The target is a thioesterase from Planctomycetia, possibly one domain of the full protein.

Target sequence: MGFEVQPGGVGEAHIELKCGSHLHNPMHRVHGGAIAALADAAMGIAFGRTLLDDEDFSTIEMKVNFLRPVKDGVITAEAKVLERGLRIGFVECTIRNARGKRVATGSCTCTVISN

Starting minibinder sequence: GVSMETRIRREPGTDRLVLTIDVYDEDDGSGRPELSATVRVPPAFIPAARALVERARRAKTVRRARRAAFWIADALAQASPEPDGLERIERLAR

Predicted structure:
């Protein structure tokens, strides 16, 4: 289950996951853990792109809503940092299938760690 | 424990290599990576990318190894199209 990272703008991320049987639950659908991991990766990269060289971050809270089943094909996460304060950030993510349908949404709160 | 490995694959029709960073939870016993971060880079970036992954093997937990894998993939993705990108990655790897 490989997450392909693309270059992008500050506070944004585009991550792709190719889905197949290796990600399926017993009902032949992509399991929610894989979808949640994709959202987490996309939001983490988006927020990471806002950090200064001496900063790190930690995710304090994450929520994922599963809206539509996924069988096969590429799903794409688009994440955007909505707020980037000195110590606290908020990130949103939408995951769509190849037909453009929203299969999941995510959000998270991140804290900035200075070294 | 935790381990990290690199895999490199050539794709037809391009000069770029597909670099995959696999993160393993060795307590899992499956022999499959917990997850993988993938990025396309010119071949000149590979030695520095391997050095970054080697340093990241200091991660003690799957969570930290995952974070390191995505950080490296992102740094490579952002640097590879830039004229000074290789120098920046080499500096990070030192």
């Amino acid at each position: 289950m490989g997450f392909e990272v693309q270059p992008g703008g500050v506070g944004e991320a585009h991550i792709e996951l190719k889905c197949g049987s290796h990600l399926h639950n017993p009902m032949h659908r992509v399991h929610g853990g894989a979808i949640a991991a994709l959202a987490d990766a996309a939001m983490g990269i988006a927020f990471g792109r806002t950090l200064l060289d001496d900063e790190d971050f930690s995710t304090i809270e994450m929520k994922v809503n599963f809206l539509r089943p996924v069988k096969d094909g590429v799903i794409t996460a688009e994440a955007k940092v909505l707020e980037r304060g000195l110590r606290i950030g908020f990130v949103e993510c939408t995951i769509r299938n190849a037909r453009g349908k929203r299969v999941a949404t995510g959000s998270c709160t991140c804290t900035v760690i200075s070294n | 424990g935790v381990s990290m490995e690199t895999r490199i694959r050539r794709e037809p029709g391009t000069d770029r290599l597909v670099l995959t960073i696999d993160v393993y939870d060795e307590d899992d016993g499956s022999g499959r990576p917990e997850l993988s971060a993938t990025v396309r880079v010119p071949p000149a970036f590979i030695p520095a990318a391997r050095a970054l992954v080697e340093r990241a093997r200091r991660a003690k937990t799957v969570r930290r190894a995952r974070r390191a894998a995505f950080w490296i993939a992102d740094a490579l993705a952002q640097a590879s199209p830039e004229p000074d990108g290789l120098e920046r990655i080499e500096r990070l790897a030192r």

All structures and binding outcomes here were predicted by computer, and none was measured.

## Mutant 1: Val39 to Asn

Binder Val39 to Asn was classified as affinity-neutral in the prediction. Val39, on the binder's third strand, only grazed target Val5, and Asn did the same. Neighboring binder Thr38 lost its packing against target Glu4 and its backbone hydrogen bond to target Val5, at little apparent cost. The starting design remained the parent sequence.

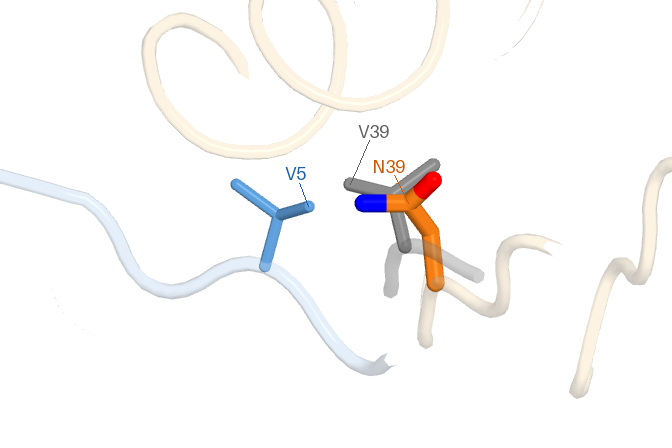
Val39 to Asn near target Val5, with the old side chain in gray, the new one in orange and target residues in blue. The close-ups each come from a single predicted structure, whose polar contacts are dashed; the discussion ignores those that don't recur across predictions.

## Mutant 2: Leu35 to Ala

Consider binder Leu35 to Ala, which worsened predicted binding. Leu35, on the same strand, lightly touched target Met1 and Phe3, whereas Ala made no lasting contact. Even a glancing leucine may have helped shield those hydrophobic side chains from water. Leu35 was kept.

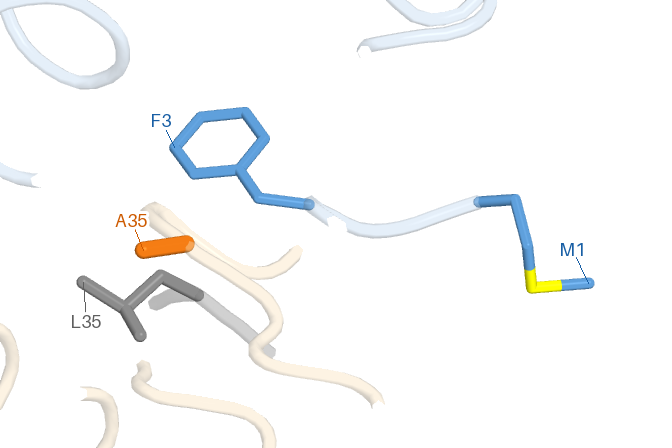
Leu35 to Ala beside target Met1 and Phe3.

## Mutant 3: Arg40 to Ala

Grafting Arg40 to Ala onto the parent sequence loosened its modelled grip on the target. Binder Arg40, further along the third strand, had formed a salt bridge with target Glu4. Ala had neither the charge nor the reach to replace it, and binder Thr38 also stopped packing against Glu4. The lost charge pair was the likely cost, and Arg40 stayed.

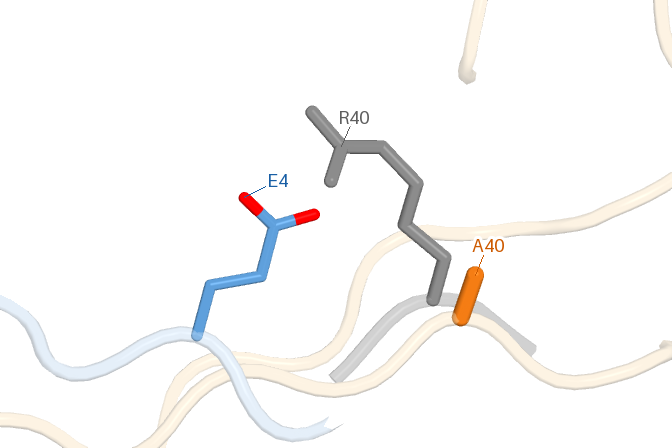
Arg40 to Ala with target Glu4.

## Mutant 4: Ala77 to Gln

For the Ala77 to Gln variant, predicted affinity fell sharply relative to the parent sequence. Ala77, on the binder's second helix, had rested against target Pro7. With Gln, the complex could not be modelled reliably, so there were no new contacts to read. A long polar side chain plausibly fitted badly against the nonpolar proline ring. The mutation was dropped.

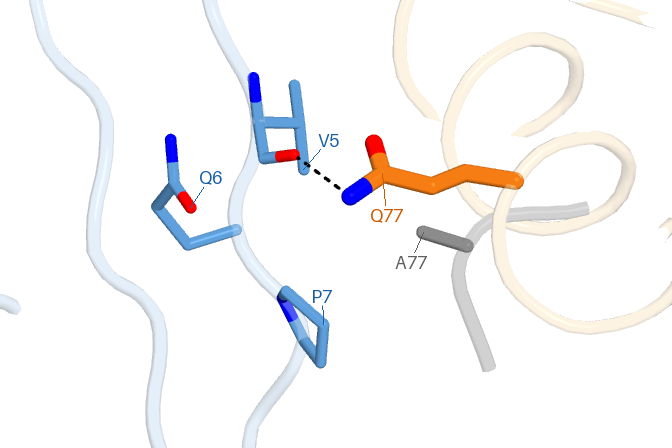
Ala77 to Gln near target Val5, Gln6 and Pro7.

## Mutant 5: Ser36 to Tyr

As a result of binder Ser36 to Tyr, predicted affinity was lost. Ser36 paired with target Phe3 through a backbone hydrogen bond, as strands do in a sheet. Tyr kept that bond, added hydrogen bonding to the backbone of target Met1, and packed against Met1 and Gly2. Binder Leu35 gained packing with target Met1 and Ala37, while binder Thr38 lost its packing with target Glu4.

These mostly richer contacts did not explain the decline, though the bulky ring may have strained the strand pairing. Ser36 was retained.

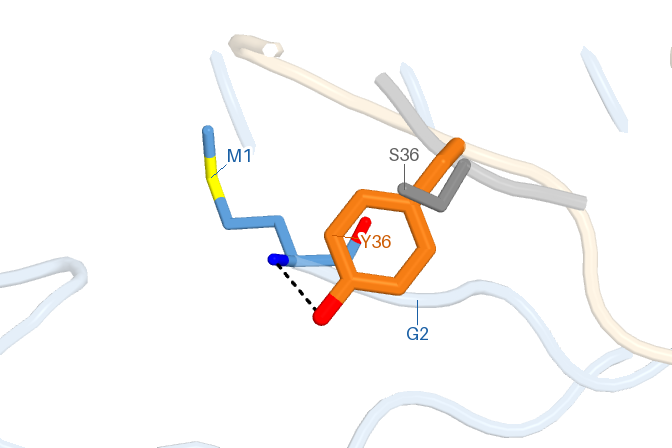
Ser36 to Tyr alongside target Met1 and Gly2.

## Mutant 6: Arg67 to Asn

Binder Arg67 to Asn was evaluated for its effect on predicted binding, and the call was neutral. From the second helix, Arg67 formed a salt bridge with target Asp56, hydrogen-bonded to the backbone of target Phe57 and packed against that residue. Asn held none of these contacts. They apparently contributed little net benefit, perhaps because water competes well for exposed charges. The parent sequence kept Arg67.

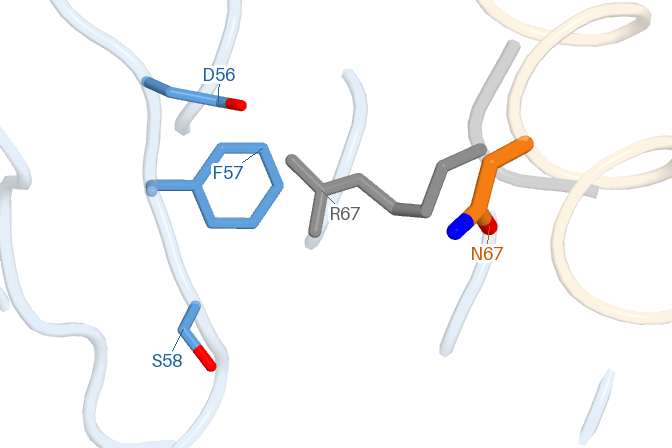
Arg67 to Asn near target Asp56, Phe57 and Ser58.

## Mutant 7: Thr38 to Ser

The prediction classified binder Thr38 to Ser as affinity-enhancing. Both residues made backbone hydrogen bonds with target Phe3 and Val5 and packed against target Glu4, so the contacts offered no explanation. Removing threonine's methyl group may have let the paired strands settle more comfortably. This mutant became the parent sequence.

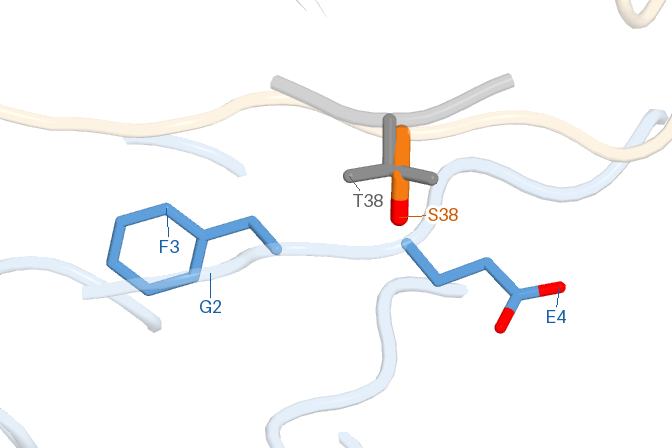
Thr38 to Ser beside target Gly2, Phe3 and Glu4.

## Mutant 8: Ala77 to Val

Next came binder Ala77 to Val, which improved predicted binding. In the current parent sequence, Ala77 lay against target Val5 and Pro7, while Val lay against target Gln6 and Pro7. Given the earlier result with Gln, this spot seemed to reward a little more bulk provided it was compact and nonpolar. Val77 was carried forward with Ser38.

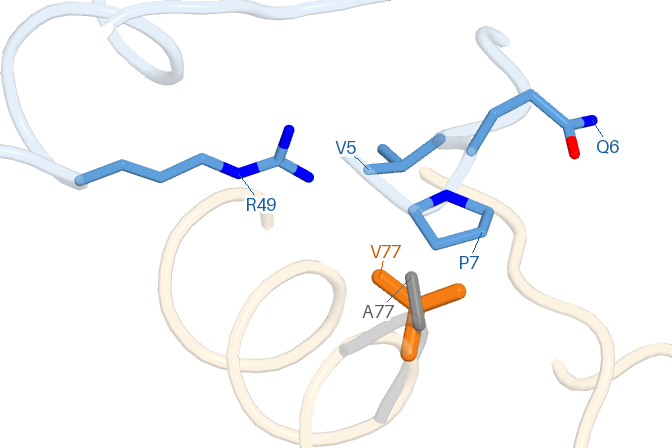
Ala77 to Val among target Val5, Gln6, Pro7 and Arg49.

## Mutant 9: Leu35 to Glu, Arg40 to Trp and Gln78 to Lys

Grafting Leu35 to Glu, Arg40 to Trp and Gln78 to Lys onto the parent sequence greatly weakened its predicted hold on the target. Beforehand, binder Leu35 packed against target Phe3, binder Arg40 packed and paired charges with target Glu4, and binder Gln78, on the second helix, hydrogen-bonded to the backbone of target Gly8.

No trustworthy binding arrangement emerged for the mutant. Placing a charge beside a phenyl ring, removing a salt bridge and replacing a hydrogen-bonding amide could each have hurt, but their effects could not be separated. All three mutations were discarded.

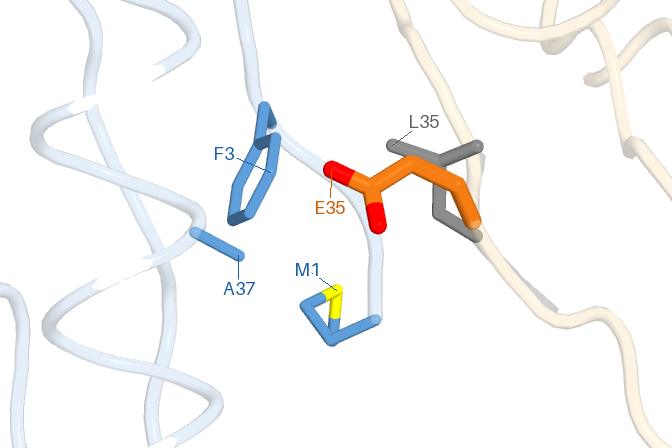
Leu35 to Glu with target Met1, Phe3 and Ala37.

## Mutant 10: Thr6 to Ile, Glu34 to Leu and Ile46 to Val

For the variant combining binder Thr6 to Ile, Glu34 to Leu and Ile46 to Val, predicted affinity rose. Position 6, on the first strand, and position 46, on the first helix, had no stable target contact before or after. On the third strand, Glu34 had only brushed target Met1, whereas Leu34 formed a backbone hydrogen bond with it. Binder Gln78 also gained packing with target Arg49, and binder Ala73 lost its packing with target Val5.

Longer strand pairing was one possible reason for the gain, as was a subtle change in the binder's own fold. No single mutation could be credited, and all three entered the parent sequence.

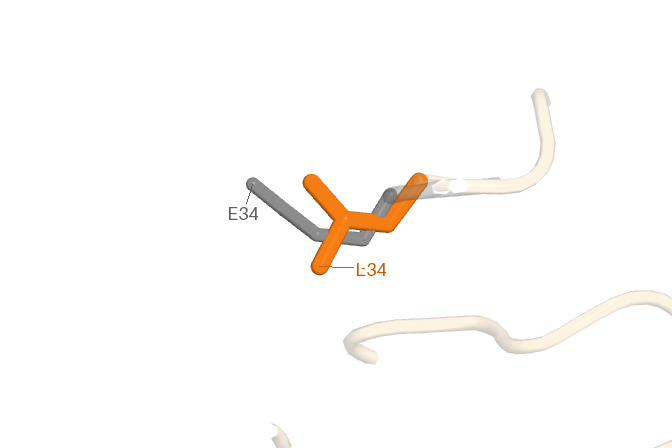
Glu34 to Leu, with no target residue close enough to be drawn.

## Mutant 11: Arg40 to Met

Changing binder Arg40 to Met cost predicted affinity. The salt bridge with target Glu4 vanished, Met found no lasting contact in its place, and binder Ser38 stopped packing against Glu4. Met is long and flexible like Arg but uncharged. Together with the Ala result, this suggested that length alone was insufficient and the positive charge mattered. Arg40 stayed.

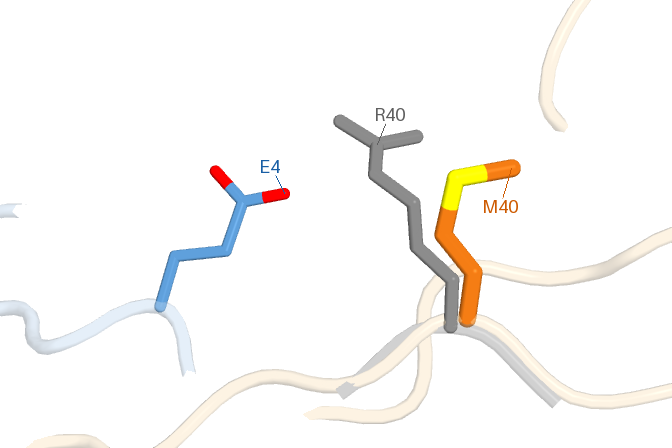
Arg40 to Met with target Glu4.

## Mutant 12: Phe70 to Tyr

When binder Phe70 to Tyr was evaluated, the predicted effect on binding was strongly unfavorable. Phe70 reached from the second helix into a hydrophobic patch formed by target Phe3 and Val5 on the strand and Ala41 and Ile45 on a helix. Tyr retained only the helix side.

Binder Leu34 lost its backbone bond to target Met1, and binder Gln78 lost its packing with target Arg49. New packing of binder Arg40 against target Glu4, and binder Val77 against target Val5, did not compensate. The added hydroxyl was probably hard to bury in such a snug, nonpolar site. Phe70 was kept.

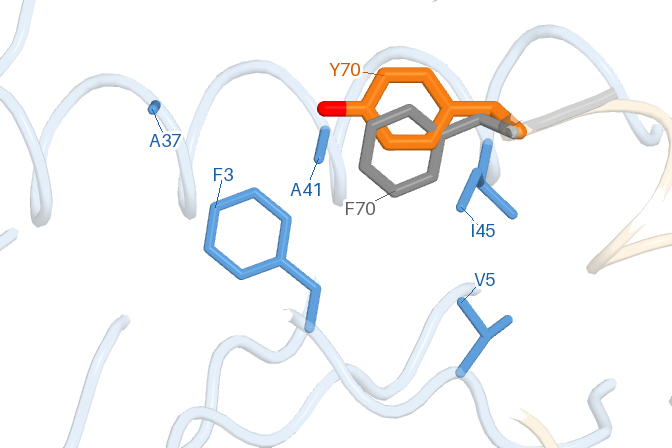
Phe70 to Tyr among target Phe3, Val5, Ala37, Ala41 and Ile45.

## Mutant 13: Ala37 to Tyr

Binder Ala37 to Tyr was classified as strongly affinity-reducing in the prediction. Ala37, on the third strand, made only marginal contact with target Phe3, and Tyr packed against it fully. However, binder Phe70 lost target Phe3 and Val5 while gaining target Gly44. Binder Leu34 also lost its backbone bond to target Met1, although binder Val77 picked up target Val5.

The new ring seemed to crowd Phe70 out of its place. As in the previous mutant, separating position 70 from the target strand coincided with a large predicted loss. Ala37 was retained.

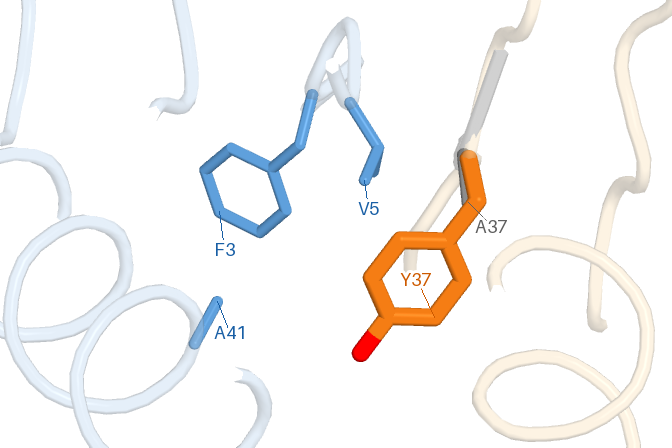
Ala37 to Tyr near target Phe3, Val5 and Ala41.

## Mutant 14: Val77 to Ala

Now take the reversion of binder Val77 to Ala, which worsened predicted binding. Contact shifted from target Gln6 and Pro7 back to Val5 and Pro7. Binder Ala73 regained target Val5, but binder Phe70 lost it, and binder Ser38 lost its packing with target Glu4. Valine's advantage thus held in a second background, probably because it filled the space better. It stayed in the parent sequence.

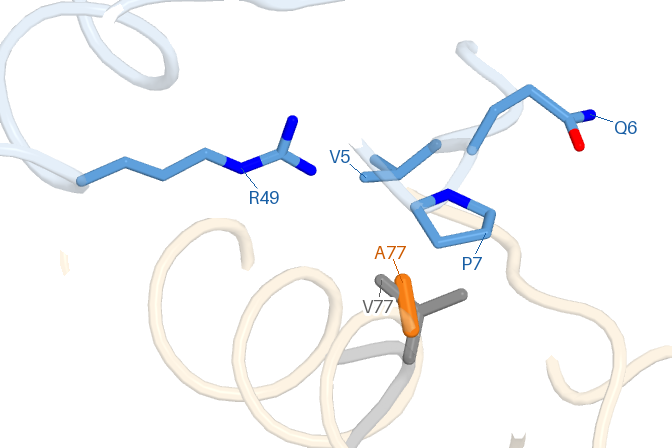
Val77 to Ala among target Val5, Gln6, Pro7 and Arg49.

## Mutant 15: Arg66 to Val

Introducing Arg66 to Val into the parent sequence loosened its computed grip. Binder Arg66, on the second helix, had formed a salt bridge with Asp40 on the target helix, and Val made no persistent contact. The lost charge pair was a likely cause, though valine's poor helix-forming tendency may have contributed. Arg66 was kept.

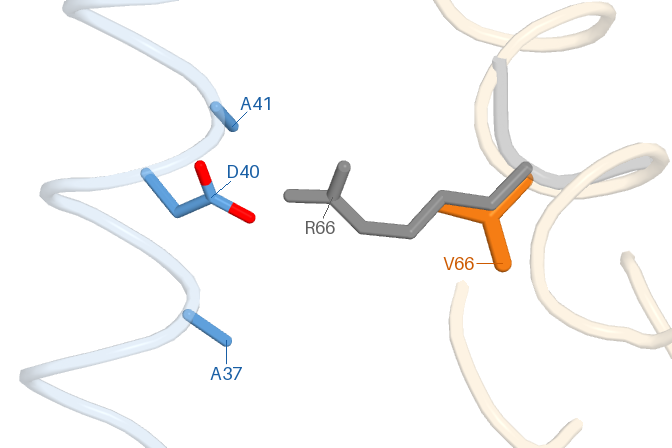
Arg66 to Val near target Ala37, Asp40 and Ala41.

## Mutant 16: Pro81 to Glu

With binder Pro81 to Glu, predicted affinity rose above that of the parent sequence. Pro81, at the end of the second helix, had no regular contact with the target, whereas Glu packed against target Pro7. No salt bridge appeared, so the benefit may have come from its methylene groups touching the proline ring, or from a more accommodating backbone. This mutant became the parent sequence.

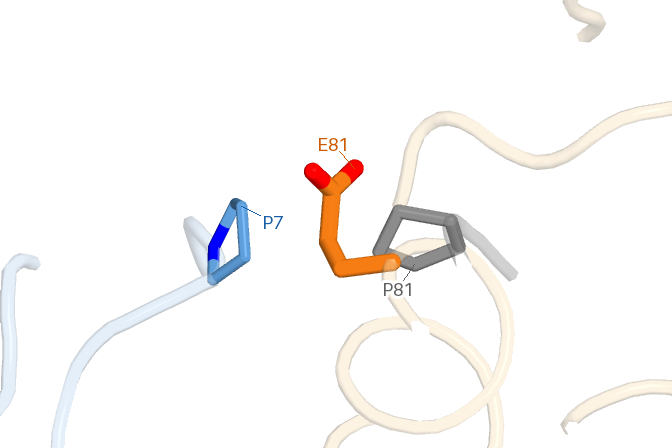
Pro81 to Glu beside target Pro7.

## Mutant 17: Ser38 to Phe, Asp74 to Met and Val77 to Ala

As a result of binder Ser38 to Phe, Asp74 to Met and Val77 to Ala, much predicted affinity was lost. Ser38 had paired with target Phe3 and Val5 and packed against Glu4. Asp74, on the second helix, had packed against target Ile45 and Arg49 and formed a salt bridge with the latter. Val77 had contacted target Gln6 and Pro7.

The mutant could not be placed on the target with confidence. Val77 to Ala had already been unfavorable alone, and crowding at position 38 or losing the charge at 74 may have added to the cost. None was carried forward.

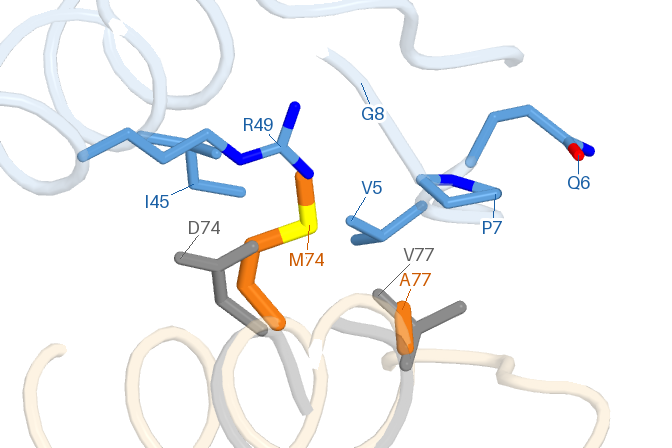
Asp74 to Met and Val77 to Ala, laid onto the earlier design's pose, with target Val5, Gln6, Pro7, Gly8, Ile45 and Arg49.

## Mutant 18: Leu34 to Phe

Binder Leu34 to Phe was assessed, and its predicted effect on binding was neutral. Both residues made the same backbone hydrogen bond with target Met1. That bond uses no side-chain atoms, which probably explained why the swap was tolerated. Leu34 stayed.

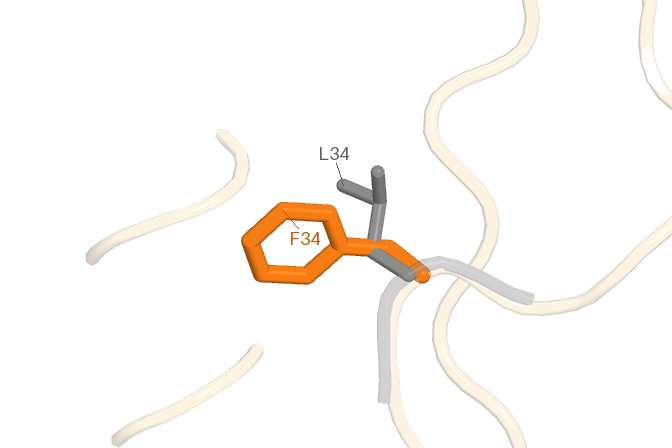
Leu34 to Phe, with no target residue near enough to be shown.

## The overall best design

Mutant 16 was the best, with a confidently modelled interface and far better predicted binding than the start. It carried Thr6 to Ile, Glu34 to Leu, Thr38 to Ser, Ile46 to Val, Ala77 to Val and Pro81 to Glu.

Final sequence: GVSMEIRIRREPGTDRLVLTIDVYDEDDGSGRPLLSASVRVPPAFVPAARALVERARRAKTVRRARRAAFWIADALVQASEEPDGLERIERLAR

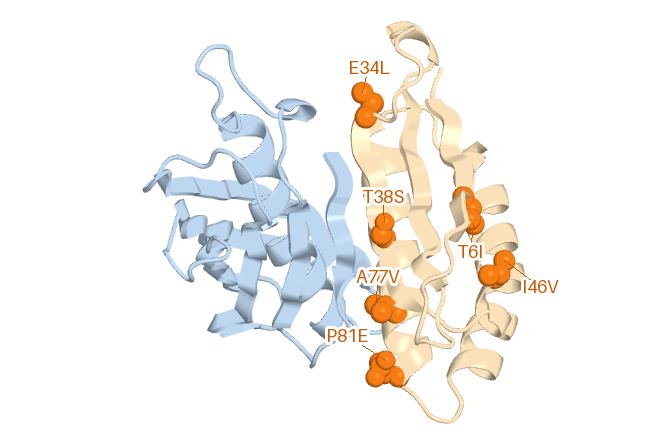
The whole final complex, with the target in pale blue, the binder in pale orange and side chains that differ from the start as orange spheres.

## What the predictions favored

The predictions favored a binder strand paired with target Met1, Phe3 and Val5 through the backbones of positions 34, 36 and 38. Small side chains suited binder positions 36 to 38, Leu suited 35, and either Leu or Phe served at 34. On the binder helix, they favored Phe70 in the hydrophobic patch around target Phe3, Ala41 and Ile45, with compact Val77 and Glu81 against target Pro7.

Among charged contacts, the predictions supported binder Arg40 opposite target Glu4 and binder Arg66 opposite target Asp40, although the latter bridge was not evident in the final model. Binder Arg67 appeared dispensable. Binder Asp74 and Gln78 engaged target Arg49, and Gln78 also bonded to target Gly8, but neither was tested alone.

The changes to avoid, by these predictions, were stripping the charge from binder position 40 or 66, trimming Leu35 or Val77 to Ala, and above all placing Tyr at 37 or 70 or a long polar side chain at 77.